The target is a luciferase domain-containing protein from the Terrabacteria group, and the sequence here may be a single domain of it.

Target sequence: MNDTLLEHIEREVLGWQGVTTGDTGRGGLQFSYGRVELGHLHGSSFADLPFPKKVRDELIGQGLASVHPPLPDSGWVRRKMDGPEDAQAVIELFRMNYDRAKARAERRAALEKE

Starting nanobody (VHH): QWQLVESGGGLVQAGGSLRLSCTASGFTFSDYSLGWYRQTAGNEREWVAFINTRGITLYADSVKGRFTISRDNAKNTVYLQMNSLKPEDTAVYYCAANRFPRSGTVLILRRYWGQGTPVTVSS

Modelled complex:
């Protein structure tokens, strides 16, 4: 096949400073910043991302993501991917978690240099 | 007010080439991902090619290896080079500009469409 939505997202998200990938143990692709999981892809079909519960509720209320079926009451969301617009939305959801993880790491590093 | 203006469409024989252009105004072009879409009568518009703000590209299976999307931010222009054209490529081609601005937890798809340029590939 051609380049997949997964490959597109991987190329974009791996370009962010400090992001690494890993195997989810079932062939999925996980993105992390340090020890913090940003989320993971299930092939090119959908993405699952962890958020604070309040953020998850807002994202679902806006129609930007849906309930995570395995853990429907958690902070996890799911986004189905059918085209480039879905991949763009997923990249922005990863960016939200990346920004939060990076800001937290920078704040921790500043405190340690006291 | 924004504009997207496509050009370069027309009639071409199978096996031939065309280069579509789409020139933008009224928004910060470099902040937008660009795409080419096409539509035939009675069908939904389908994506053909996509290029993000960093130059990363994605193609539909039906055009991969034959079509090339590119952008020139200095000219506010996105291009579609179409080679080895087939009658099945006959459609109205649309340029689109997309971004996902974020305000806290709110993501909004901003999308602008051109008016389209017809392409006919004769057998």

The site is mostly helical. It takes in target residues near the N-terminus, including H8 and E12, a patch from V55 to L64, and a stretch from D82 to D99 that mixes acidic and nonpolar side chains. Numbering is sequential along each chain and follows no antibody scheme.

All structures are computed rather than measured, and each effect on binding is a prediction from how a model scores the interface. Each round alters the best design so far, called the template.

## Round 1: N52→L

The binder's N52, in CDR2, only grazes target H8 and E12. With leucine there, the design ranks far worse. No reliable pose emerges, so the cause is unclear, though a branched, wholly nonpolar side chain may sit poorly beside these polar residues.

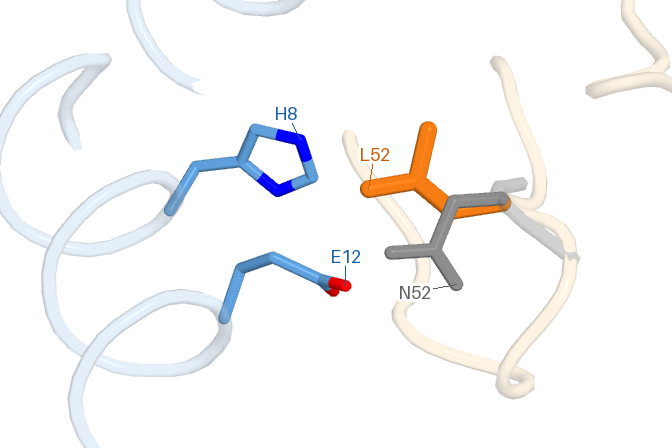
N52→L laid onto the earlier design's pose near target H8 and E12, with the old side chain gray, the new one orange and target residues blue. In every panel, a dashed line is a polar contact in that particular model; the text goes by what most predictions agree on, which may be fewer bonds.

## Round 2: R102→K

In CDR3, R102 lies against target M96 and forms a salt bridge with D99. The lysine variant is inferior by the score and cannot be placed with confidence. Keeping the positive charge is not enough here, and the contacts do not explain why.

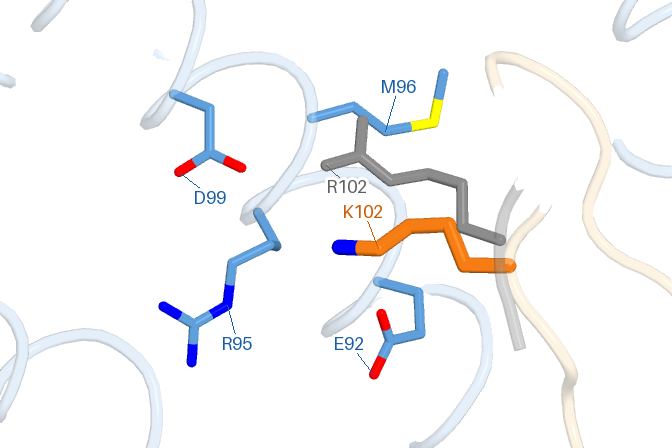
R102→K with target E92, R95, M96 and D99.

## Round 3: R111→K

R111 of CDR3 rests against target E85 and pairs with its charge. Lysine ranks better, and this variant becomes the template. K111 keeps both interactions, while binder N98 gains a hydrogen bond to target Q88 and the backbone of binder L107 gains one to Q62. The smaller cation may let the loop settle more closely.

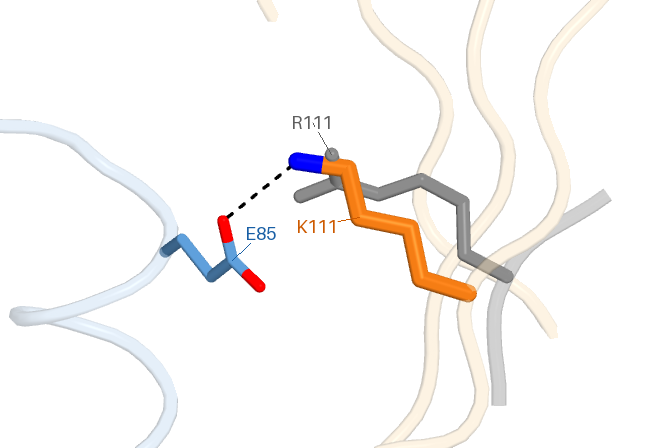
R111→K beside target E85.

## Round 4: F50→G/Y59→F

In CDR2, F50 covers target P84 and Q88, while Y59 touches N2 and hydrogen-bonds to it through the backbone. The pair ranks far worse and has no dependable pose. Removing the ring over P84 plausibly leaves a cavity, but the two effects are not separated.

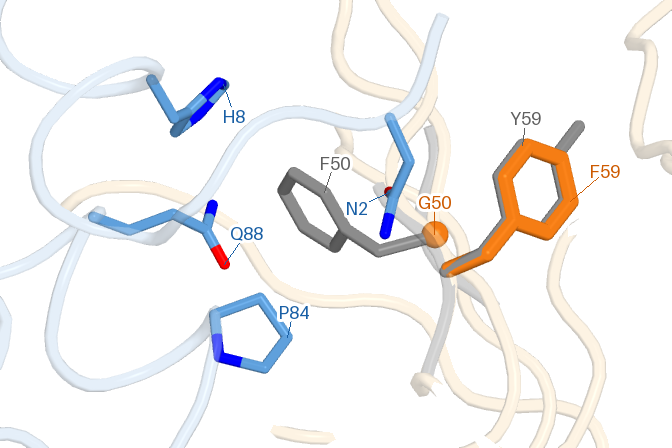
F50→G/Y59→F laid onto the earlier design's pose, with target N2, H8, P84 and Q88.

## Round 5: L58→D/R102→K

L58 of CDR2 contacts target D3, H8 and P84, and binder R102 meets M96 and D99. This variant is far inferior by the score, with its placement unresolved. The lysine is already unfavorable alone, and aspartate may add a penalty by bringing negative charge close to target D3.

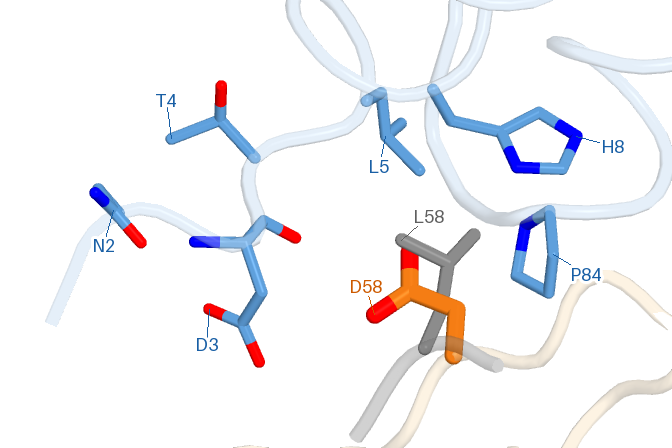
L58→D among target D3, T4, L5, H8 and P84.

## Round 6: R102→G/T105→Y

Within CDR3, R102 engages target M96 and D99, while T105 touches target V55 and M96 and hydrogen-bonds to E58. Together the substitutions rank far worse, and no trustworthy pose results. Glycine could loosen the loop, or tyrosine could crowd the helix at V55.

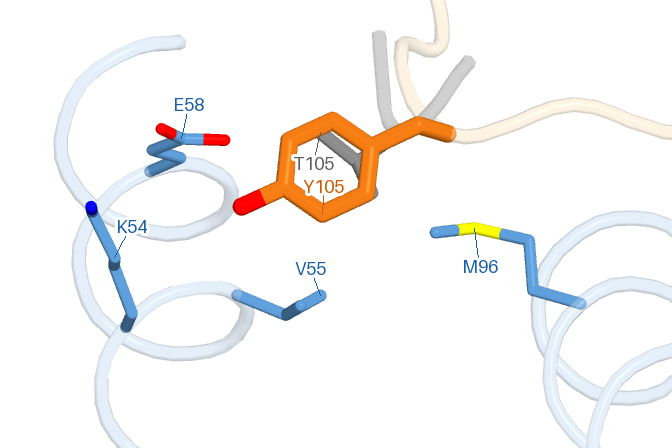
T105→Y with target K54, V55, E58 and M96.

## Round 7: R54→N

R54 in CDR2 makes a salt bridge with target E12. Asparagine ranks worse. It scarcely reaches E12, and binder T105 loses contact with target M96. A short, neutral side chain probably cannot replace the charge pair.

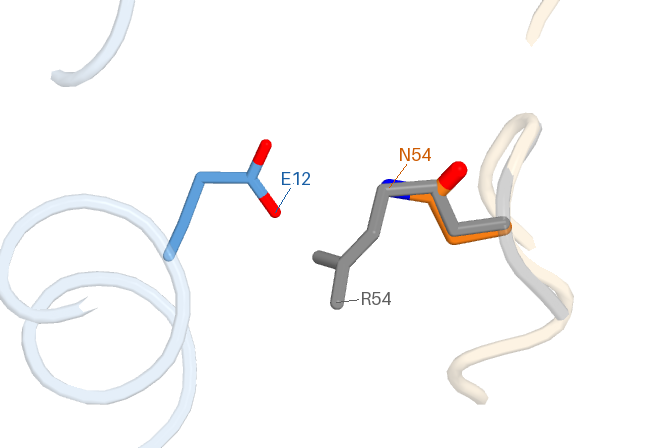
R54→N near target E12.

## Round 8: L58→Y/L107→I

Binder L58 lies on target D3, H8 and P84. L107 of CDR3 sits among target L64, E92, L93 and M96, with its backbone bonded to Q62. By the score, the double substitution is far inferior. Without a credible pose, neither the larger, hydroxyl-bearing ring nor isoleucine's branching near the backbone can be singled out.

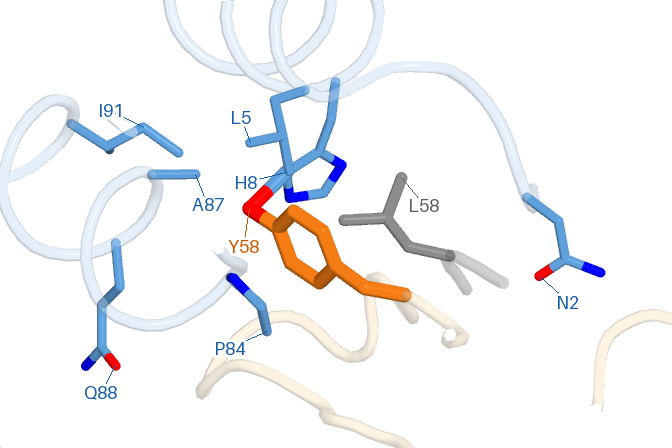
L58→Y with target L5, H8, P84, A87 and I91.

## Round 9: N52→Y/R102→S

In the template, N52 hydrogen-bonds to target E12, and R102 contacts target M96 and D99. The variant ranks about the same, so the template stays. Y52 lies against target H8 and P84 and hydrogen-bonds to the P84 backbone, while S102 keeps M96 but lacks the salt bridge. Binder L58 also loses target H8. Gains may offset losses, or both substitutions may be nearly neutral.

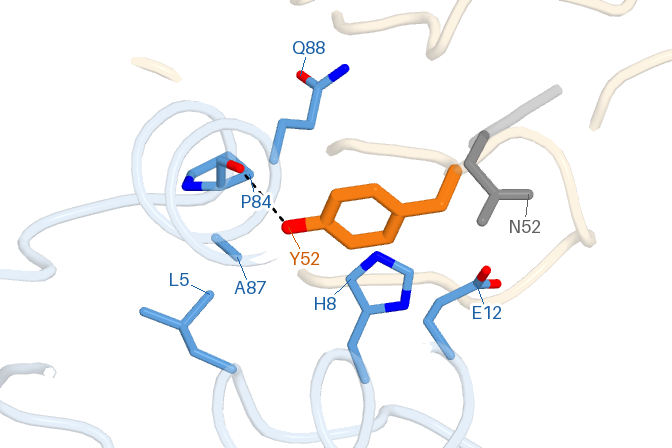
N52→Y with target H8, E12, P84 and Q88.

## Round 10: R54→G

Glycine removes the CDR2 side chain that pairs with target E12. The result is inferior by the score. G54 makes no lasting contact, and binder L107 loses its backbone bond to target Q62. Taken with the asparagine variant, this suggests that the salt bridge contributes to predicted binding.

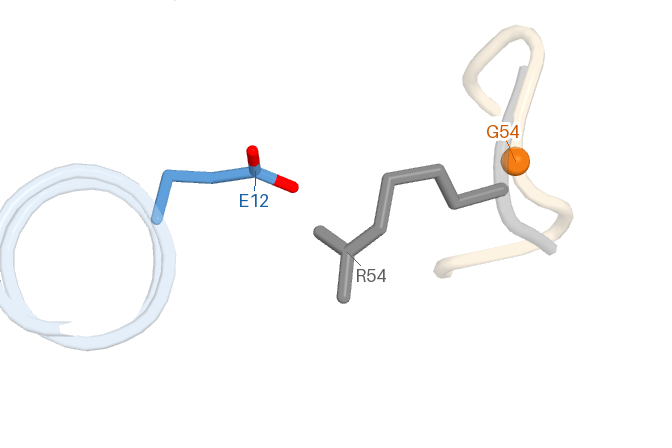
R54→G near target E12.

## Round 11: L58→F

Phenylalanine replaces the CDR2 leucine that touches target D3, H8 and P84. The design ranks far better and becomes the template, with K111 retained. F58 lies across target T4, L5 and H8. Framework W47 gains target G83 and binder F100 gains L64 and E85, while binder F50 loses Q88 and packing against target N2 falls away.

A broad nonpolar ring seems to cover the start of this helix better than leucine does. The similar tyrosine in round 8 may be undone by its hydroxyl or by the accompanying L107→I.

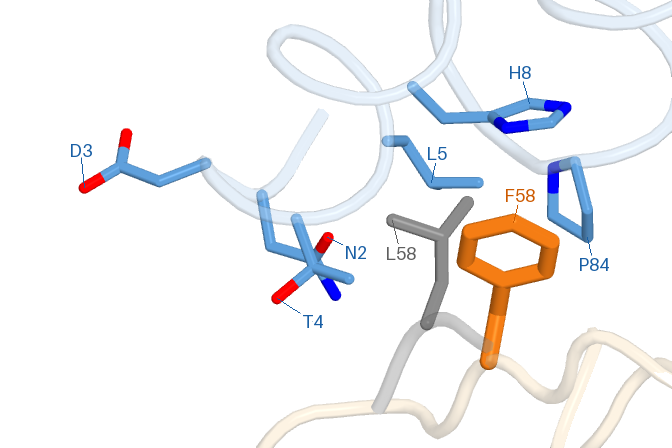
L58→F among target D3, T4, L5, H8 and P84.

## Round 12: F50→K

F50 of CDR2 now rests on target P84. Lysine ranks far worse, leaving the binder without a convincing placement. Aromatic faces stack well on proline rings, and neither lysine nor the glycine of round 4 offers such a face. Burying a charge may cost more still.

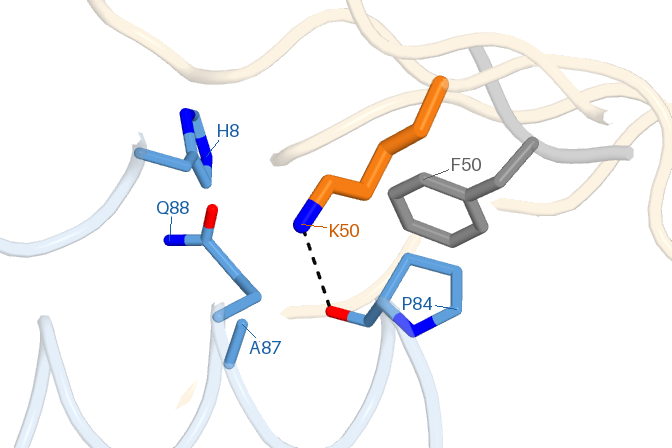
F50→K with target H8, P84, A87 and Q88.

## Round 13: N98→V/P101→L

In CDR3, N98 hydrogen-bonds to target E85 and Q88, whereas P101 has no persistent target contact. The pair is superior by the score, and both substitutions join the template. V98 presses against E85, and L101 still makes no steady contact. Binder R102 gains a salt bridge with target E92 and lies against R95 despite their like charges, while binder F100 loses L64. The loop may be adjusting its shape, but neither substitution can be credited alone.

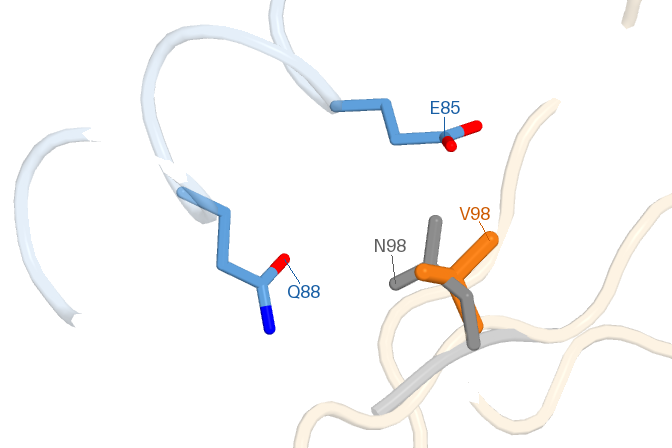
N98→V beside target E85 and Q88.

## Round 14: V98→Y/F100→S

V98 touches target E85, and its CDR3 neighbor F100 spans target E85, Q88, A89 and E92. This combination ranks far worse. Y98 only brushes E85 and Q88, and S100 reaches just E92, with a hydrogen bond. Binder W47 also loses target D82 and G83. A ring at 98 apparently cannot stand in for one lying along the helix at 100, though either substitution could be responsible.

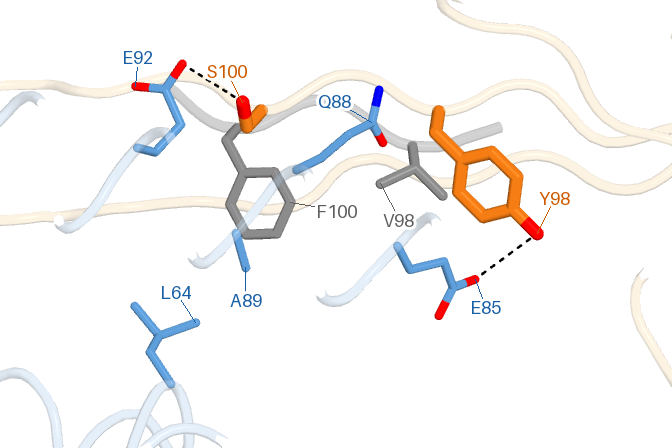
V98→Y/F100→S with target E85, Q88, A89 and E92.

## Round 15: Y59→T

Y59 of CDR2 makes only glancing contact with target N2 in this template. Threonine is about level by the score and is not carried forward. T59 has no stable target contact, and binder S33 loses its hydrogen bond to target Q88. The position appears peripheral.

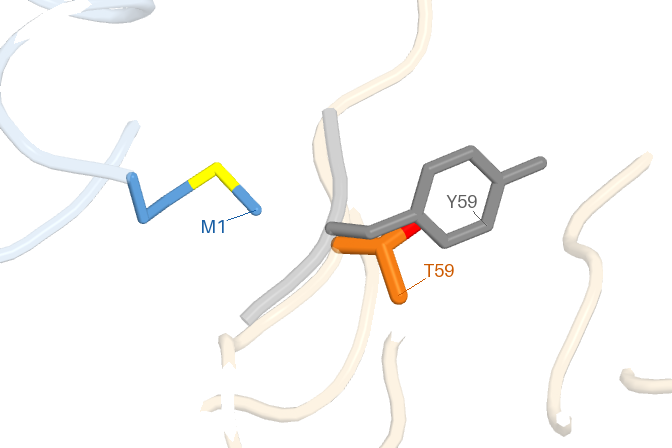
Y59→T with target M1.

## Round 16: R102→E

Binder R102 now bridges to target E92 and D99 and lies against R95 and M96. With the charge reversed, the design ranks about the same, and the template is kept. E102 sits near both acids, yet retains the packing and hydrogen-bonds to the M96 backbone. The backbone of binder G104 also gains a bond to target R100. These bonds may offset the repulsion, but they do not explain why lysine fares worse in the starting design.

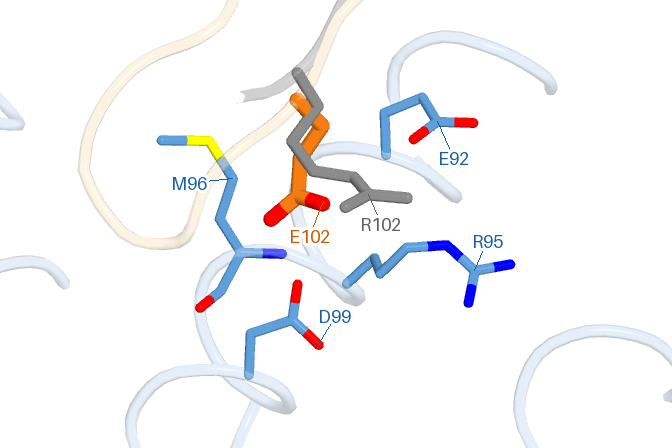
R102→E with target E92, R95, M96 and D99.

## Round 17: L107→Q

L107 of CDR3 nestles among target L59, L64, E92, L93 and M96. Glutamine is far inferior by the score. It keeps only L64 and E92, while binder F100 loses E85 and binder R102 loses its E92 salt bridge and R95 packing. A polar amide probably suits this largely hydrophobic pocket poorly.

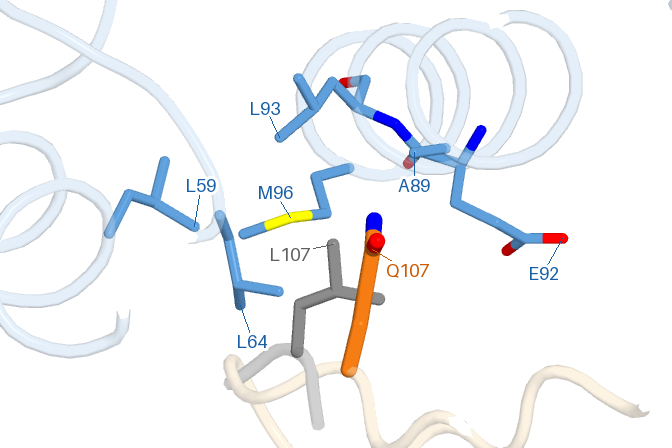
L107→Q among target L59, L64, E92, L93 and M96.

## The final design

The best design is the template from round 13, carrying L58→F/N98→V/P101→L/R111→K. It ranks far better than the start, and its interface is predicted with confidence.

Final sequence: QWQLVESGGGLVQAGGSLRLSCTASGFTFSDYSLGWYRQTAGNEREWVAFINTRGITFYADSVKGRFTISRDNAKNTVYLQMNSLKPEDTAVYYCAAVRFLRSGTVLILRKYWGQGTPVTVSS

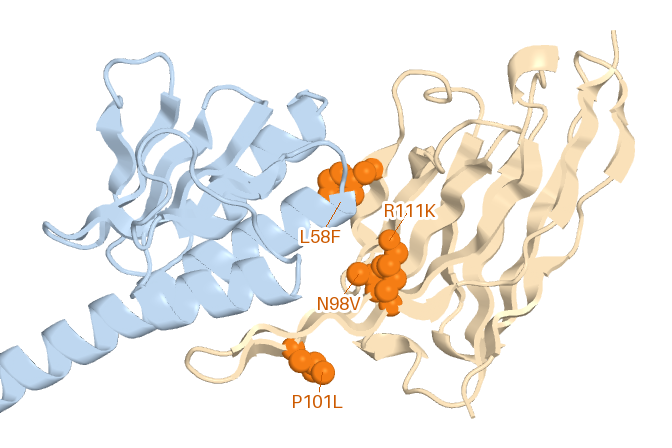
The whole final complex, with the target pale blue, the binder pale orange and side chains that differ from the start as orange spheres.

The predictions favor a binder that covers this target's nonpolar surfaces: F50 on target P84, F58 across T4, L5 and H8, and L107 in the pocket lined by L59, L64, L93 and M96. They also favor keeping binder F100 along the helix from E85 to E92, together with V98 and L101, although that evidence comes from paired substitutions.

Around this core, they favor cations that reach the target's glutamates, with binder R54 at E12 and lysine over arginine at 111 for E85. Binder position 59 accepts threonine. Position 102 follows no simple charge rule, though its tolerated residues all touch target M96.

For predicted binding, the binder changes to avoid are lysine at 50, glutamine at 107, leucine at 52 and short neutral residues at 54. Lysine at 102 also looks unfavorable, as do glycine at 50, aspartate at 58 and serine at 100 on the weaker evidence of pairs.